The target was a pyrophosphatase: MTLNEMAEQIEAVANRYAQEINITRDDDWYVFKLQEELGELTQKFLMMSNRARQKGFSPEEIRRQFEDEVADTFSLVVLLARHFKVDLETAVDRKWFKYLKE

The starting binder was a nanobody, numbered sequentially along its chain: QVQLQESGGGLEQAGDSLRLSCAASGLTFSIFGFGWFRQAPGKEREFVAYISPNGGSTYYTNSVKGRFTISRDNAKNTVYLQMNSLKPEDTAVYYCARKGLFGAPYKESSYDYWGQGTQVTVSS

Predicted starting complex, target first:
Amino acid sequence: MTLNEMAEQIEAVANRYAQEINITRDDDWYVFKLQEELGELTQKFLMMSNRARQKGFSPEEIRRQFEDEVADTFSLVVLLARHFKVDLETAVDRKWFKYLKE
Amino acid sequence: QVQLQESGGGLEQAGDSLRLSCAASGLTFSIFGFGWFRQAPGKEREFVAYISPNGGSTYYTNSVKGRFTISRDNAKNTVYLQMNSLKPEDTAVYYCARKGLFGAPYKESSYDYWGQGTQVTVSS
């Protein structure tokens, strides 16, 4: 699955969800939602490294929840980029991959 | 309008079993996870169990592990909570909820739709 194919499926899921629960995904939504999910990711990291309450979960369960938060965070970055018309491949190539060139 | 309806609550003796059902209507079911929460008198509502859309991941609060089992039947749009070895401490109103797209399964704020609840009372 290519990045573009993944982005299309992520948007399809998010759009169906937003319509069903009747939320508007305005400019603020993407930025604030991303901040929220970064907080969730941080919590799972602290749980996984035994620096927060385990809440009765096993290490394997905590690891799965951490993976889910990474997926949530990634998906929100993709959604944000799509909303603001950022071409991620072009931006990453310009900003990051130039350091692979000499 | 009620979109999640719990049933199967009742009065039980300690050590008994009880199965709760949660029927979904007017909601997309098969691509969302579901959770059970409970609220004892005078206490805050707490997480009990979660099941992923395909049933492949389940999570339980520590006090019910090994006694309660969450399951789902996507053909019937129904989630179940099998409650074995009931204790007086399990006395609560049990709520079914559909988890939203984001957030941790144990957080109330991660759930978009809630049922009205069903009472479970366990006498010693």

All structures and binding effects described here were computed in silico, and none was measured.

The first step made the mutation Y106D in the binder's CDR3, where the tyrosine had hydrogen-bonded to the target's Q43 and K44 and rested against K44, K55 and F57. The model suggested that Y106D enhanced recognition of the target, and it became the best design so far. The aspartate formed salt bridges with both lysines while still touching F57, so a negative charge probably suited this positive patch better than a ring. Nearby, the backbones of binder G103 and A104 gained hydrogen bonds to target D72 and E69.

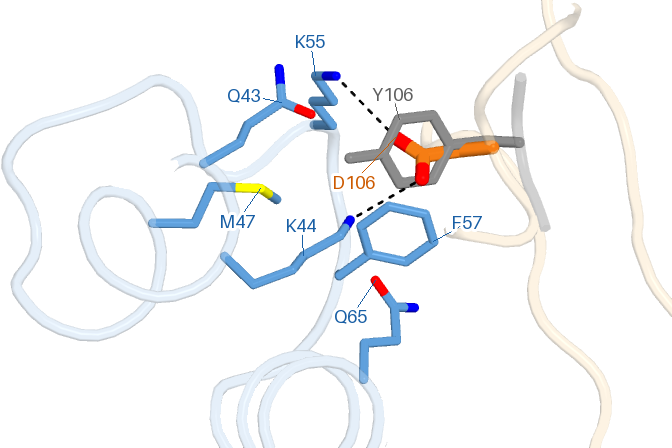
Y106D, with the old side chain in gray, the new one in orange and target residues, including K44, K55 and F57, in blue. Each close-up shows one of several predicted models, with close polar atoms joined by dashes; some don't hold up in repeat predictions, and the text doesn't count them.

The second step paired F32S in CDR1 with Y59L in CDR2. F32 had lain against target Y17 and E20, and Y59 against F57, E61 and Q65. With both present, the binder's predicted hold on the target stayed about the same, and neither was kept. The serine made no lasting contact, while the leucine still reached F57 and E61. Neither aromatic ring seemed essential.

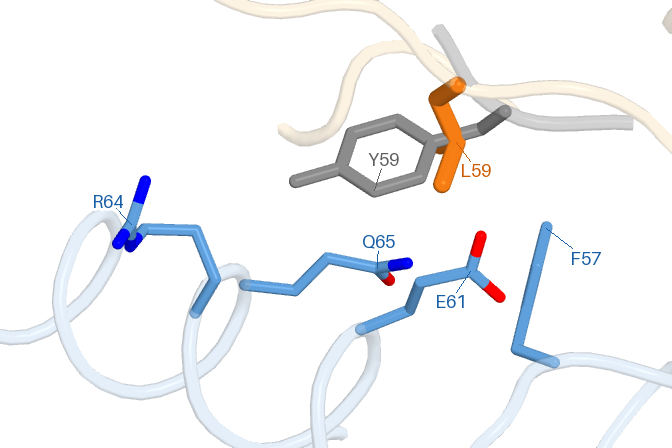
Y59L beside target F57, E61, R64 and Q65.

The third step combined F32W, L101S and Y113F. Binder F32 had touched target Y17 and E20, L101 in CDR3 had packed against V13 and Y17, and Y113, at the end of that loop, had touched I21 and hydrogen-bonded to the E20 backbone. Checked in silico, the set looked like a large downgrade and was dropped. The model could not place the binder reliably, so there were no contacts to interpret. Losing the leucine's hydrophobic packing was one possible cause.

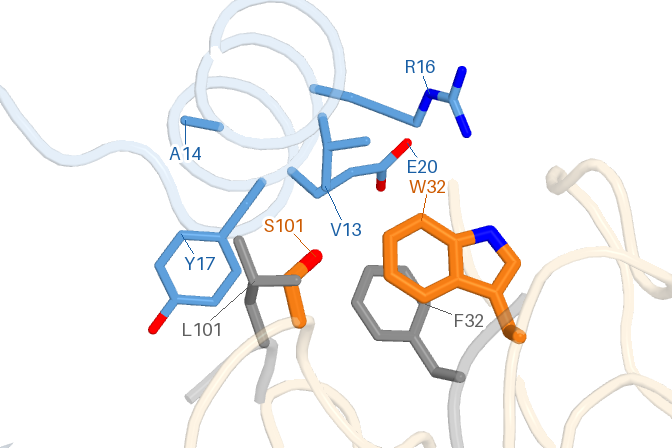
L101S and F32W near target V13, R16, Y17 and E20.

The fourth step tried I31N in CDR1, where the isoleucine had only grazed target R16. With this mutation, predicted binding was comparable, and the best design so far stood. The asparagine found no stable partner, which suggested that this position contributed little.

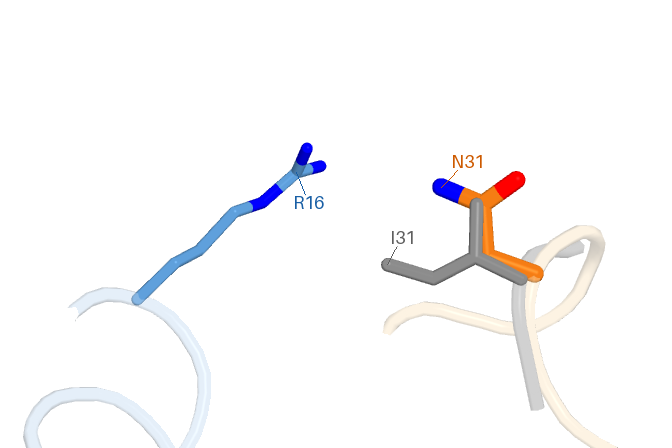
I31N next to target R16.

The fifth step made F102E in CDR3. The phenylalanine had sat among target W29, K33, E37, D72 and L76. The model suggested that F102E hindered recognition, and it was discarded. The glutamate formed a salt bridge with K33, but lost W29 and L76 and brought its charge close to E37. An ion pair was probably poor compensation for hydrophobic packing in a site that also held acids.

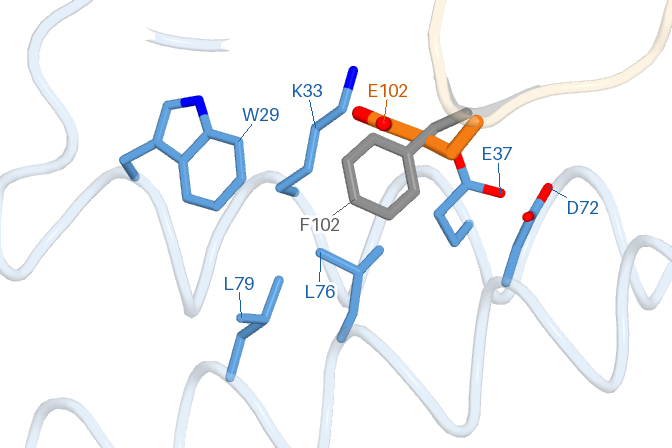
F102E among target W29, K33, E37, D72 and L76.

The sixth step put G100L, L101P and D106Y into CDR3. G100 had brushed target Y17, L101 had packed against V13 and Y17, and D106 had paired with K44 and K55 beside F57. With these mutations, the predicted hold loosened greatly, and all were left behind. No trustworthy bound structure emerged. Replacing a flexible glycine and adding a proline next to it may have distorted the loop, while the tyrosine gave up a favorable charge.

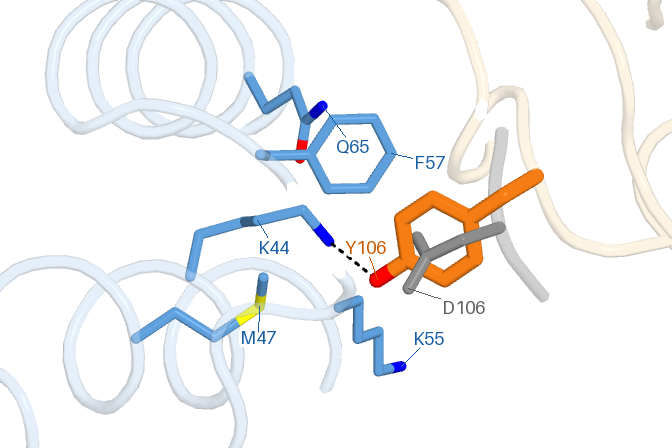
D106Y with target K44, K55 and F57.

The seventh step tried G100L and D106Y without the proline, again replacing the glycine near target Y17 and the aspartate between K44 and K55. In silico, this pair looked like a large downgrade and was rejected. L100 reached target I21, and Y106 packed against K44, K55 and F57 without the salt bridges. Binder R98 lost its salt bridge to target E20, and the backbone bonds from G103 and A104 to D72 and E69 disappeared. Because the drop exceeded what Y106D had gained, the leucine probably added a cost of its own.

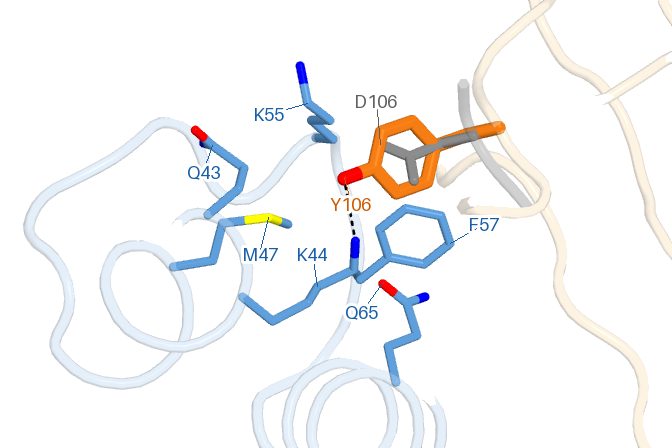
D106Y beside target Q43, K44, K55 and F57.

The eighth step made L101F alone, enlarging the binder side chain that lay against target V13 and Y17. Binding was predicted to be much poorer, so the leucine stayed. The phenylalanine touched the same residues, but its neighbor F102 lost target W29 and picked up Y17. The bulkier ring may have displaced the loop, although these contacts did not fully explain so large a loss.

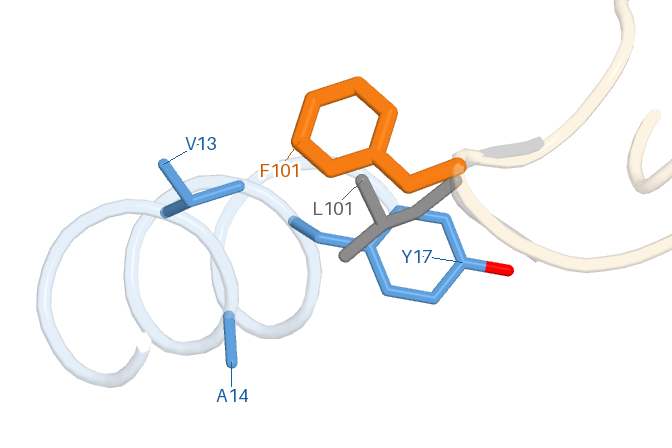
L101F against target V13, A14 and Y17.

The ninth step combined G103R, D106Y and D112Y in CDR3. The G103 backbone had hydrogen-bonded to target E37 and D72, D106 had paired with K44 and K55, and D112 had hydrogen-bonded to Y17 while touching Y17 and I21. The model suggested that the combination severely hindered recognition, and it was abandoned. The binder's position was too uncertain to read. Arginine might seem a natural partner for the nearby acids, but the close backbone approach may have left it no room; its effect was not isolated.

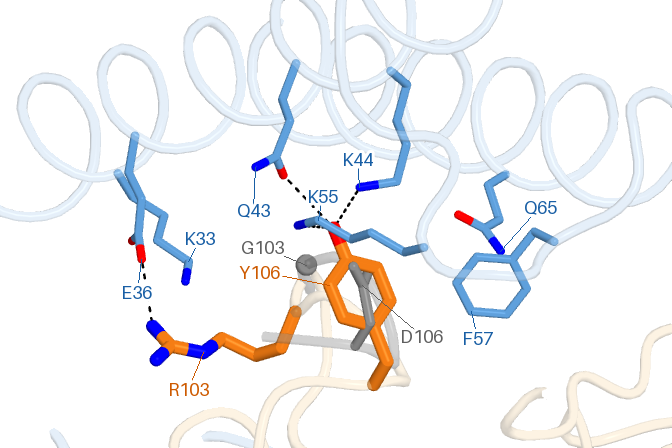
D106Y and G103R near target K33, E36, K44, K55 and F57.

The tenth step tried K107Y in CDR3, where the binder's lysine had sat near the like charge of target K55. With the tyrosine present, the predicted hold was about the same, and the mutation was not adopted. The ring lay against target E40, Q43 and K44. Removing a possible repulsion and adding packing evidently brought little net benefit here.

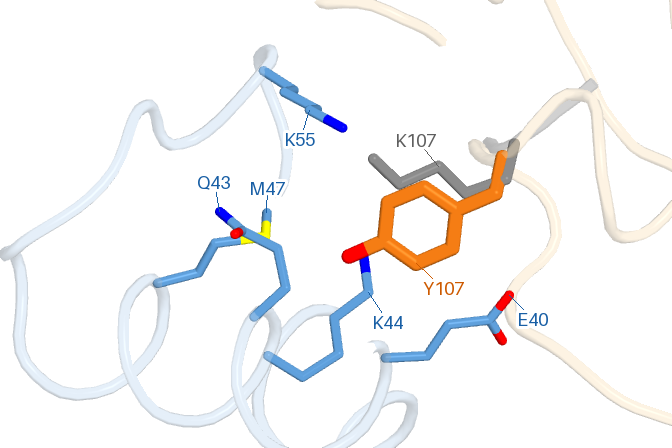
K107Y alongside target E40, Q43, K44 and K55.

The eleventh step made D112T, replacing the binder aspartate that had hydrogen-bonded to target Y17 and touched both Y17 and I21. Checked in silico, it looked like a downgrade, and D112 was retained. The threonine only skimmed those residues and made no hydrogen bond. A carboxylate was probably the better acceptor for the tyrosine's hydroxyl.

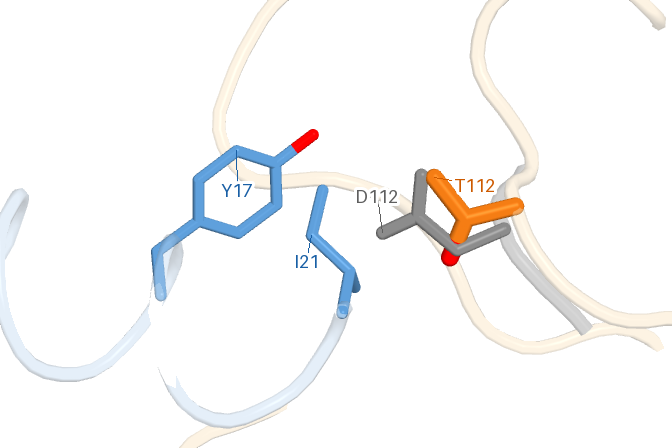
D112T near target Y17 and I21.

The twelfth step joined D106S with D112E. Binder D106 had paired with target K44 and K55 and touched F57, while D112 had engaged Y17 and I21. Predicted binding was much poorer, and neither mutation was carried forward. The serine kept only F57, whereas the glutamate preserved the hydrogen bond to Y17 but lost I21. The missing salt bridges were a likely cause, though the longer acid may have contributed too.

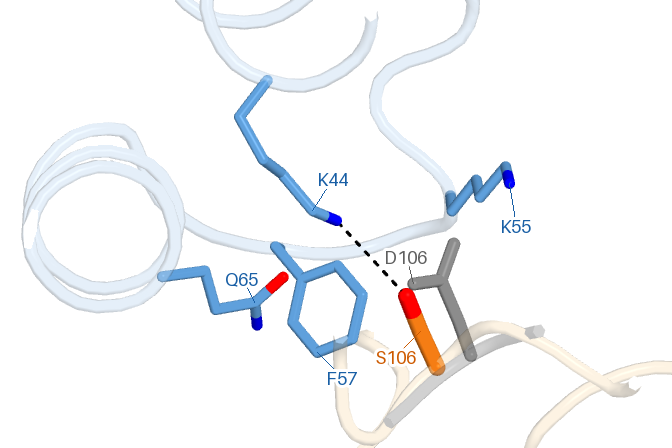
D106S with target K44, K55, F57 and Q65.

The thirteenth step introduced F102Y and S110D in CDR3. F102 had packed among target W29, K33, E37, D72 and L76, while S110 had made no persistent contact. The model suggested that the pair enhanced recognition, and both entered the best design so far. Y102 kept W29, K33 and L76 and reached Y17, giving up E37 and D72. Binder L101 gained a backbone hydrogen bond to target Y17, and binder P105 met Q65. The tyrosine plausibly seated the loop better, but the mutations were not tested separately. D110 lay near target E36, E37 and E40, all of like charge, so its contacts offered no explanation for the gain.

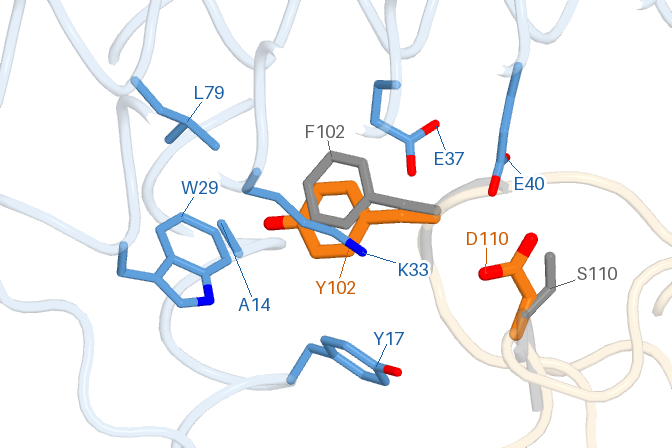
F102Y and S110D with target Y17, W29, K33, E37 and E40.

The fourteenth step tried F32H in CDR1, where the phenylalanine had rested on target Y17. With histidine there, the predicted hold barely changed, and F32 remained. The new ring also touched Y17. As with the earlier serine, the result pointed to a tolerant position.

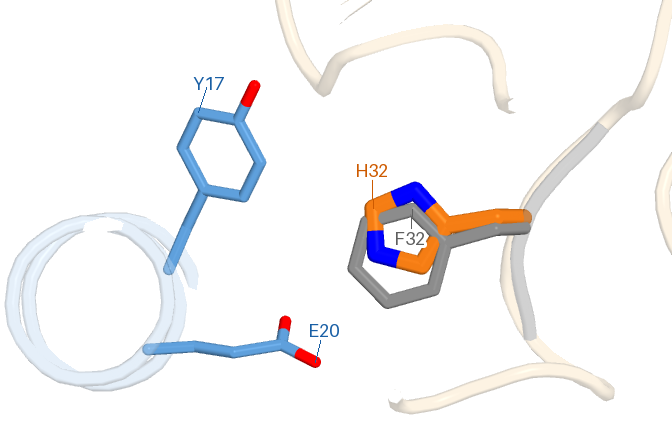
F32H beside target Y17 and E20.

The fifteenth step paired L101K with Y102Q. Binder L101 had packed against target V13 and Y17, with a backbone bond to Y17, and Y102 had contacted Y17, W29, K33 and L76. In silico, the pair looked like a large downgrade and was set aside. The model found no dependable binding arrangement. Making both side chains polar probably removed the hydrophobic anchor of the loop.

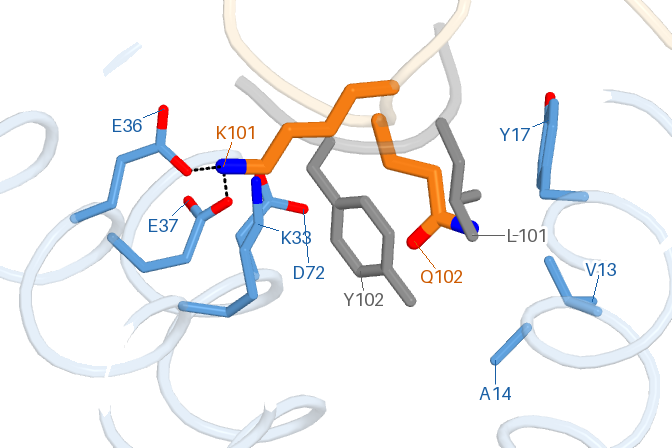
Y102Q and L101K near target V13, Y17, K33, E37 and D72.

The sixteenth step combined I31N in CDR1 with R98L and A104S in CDR3. I31 had grazed target R16, R98 had formed a salt bridge with E20, and the A104 backbone had hydrogen-bonded to E40 and E69. Binding was predicted to be better, and all three mutations joined the best design so far. S104 kept the backbone bond to E40 and used its hydroxyl to bond with E69. N31 rested on R16, while L98 gave up the salt bridge and just reached I21. Binder F32 gained contact with target E20 and I21, and Y113 lost its bond to the E20 backbone. I31N alone had been neutral earlier, so the gain more likely came from the serine's fit beside the acids, from rearrangement around L98, or from both.

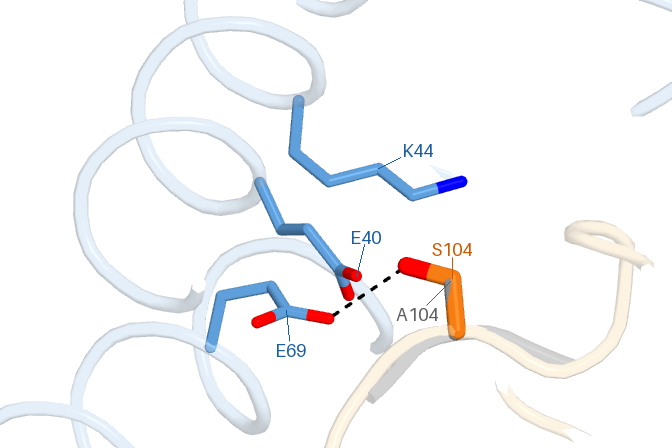
A104S with target E40, K44 and E69.

The seventeenth step combined Y59Q, L101E and S104N. Binder Y59 had lain against target F57, E61 and Q65, L101 against V13 and Y17, and S104 had bonded to E40 and E69. The model suggested that this set severely hindered recognition, and it was not kept. The complex could not be modelled with confidence. A charge in place of the hydrophobic L101 was a plausible cause, though the other mutations could have shared in it.

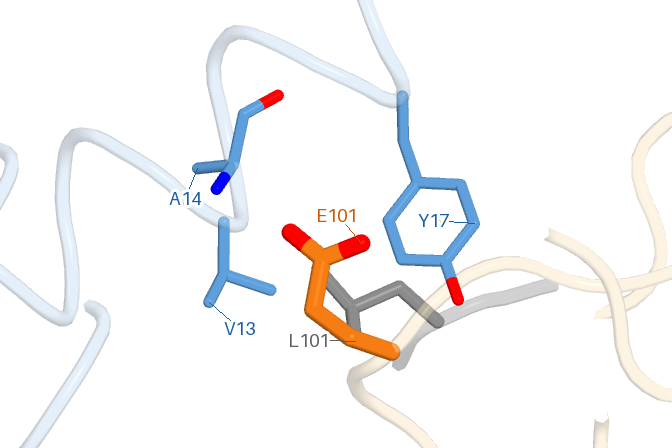
L101E near target V13, A14 and Y17.

The best design overall came from the sixteenth step and carried I31N, R98L, F102Y, A104S, Y106D and S110D. It had a confidently modelled interface and was predicted to bind far better than the starting nanobody.

Its sequence was: QVQLQESGGGLEQAGDSLRLSCAASGLTFSNFGFGWFRQAPGKEREFVAYISPNGGSTYYTNSVKGRFTISRDNAKNTVYLQMNSLKPEDTAVYYCALKGLYGSPDKESDYDYWGQGTQVTVSS

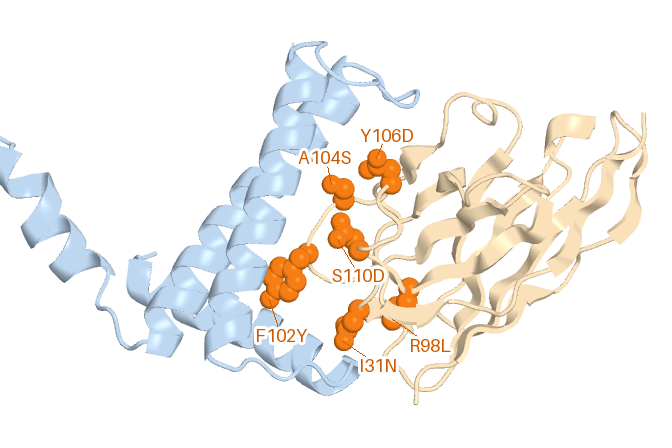
The final complex, with the target in pale blue, the binder in pale orange and side chains that differ from the start as orange spheres.

Taken together, the predictions favored a binder anchored by CDR3. They favored leucine at position 101 against target V13 and Y17, and an aromatic ring at 102 against W29, K33 and L76. Small residues at 103 and 104 appeared to let the backbone approach the target's acidic E37, E40 and D72, with serine at 104 bonding to E69. Aspartate was preferred at 106, to pair with target K44 and K55, and at 112, to accept a hydrogen bond from Y17. Binder positions 31, 32, 59 and 107 were more forgiving.

The predictions argued against a larger ring at 101, an acid at 102, and loss of the carboxylate at 106 or 112. Polar residues or proline at 101 and bulky replacements for the glycines at 100 and 103 also appeared only in designs that fared much worse, although always alongside other mutations.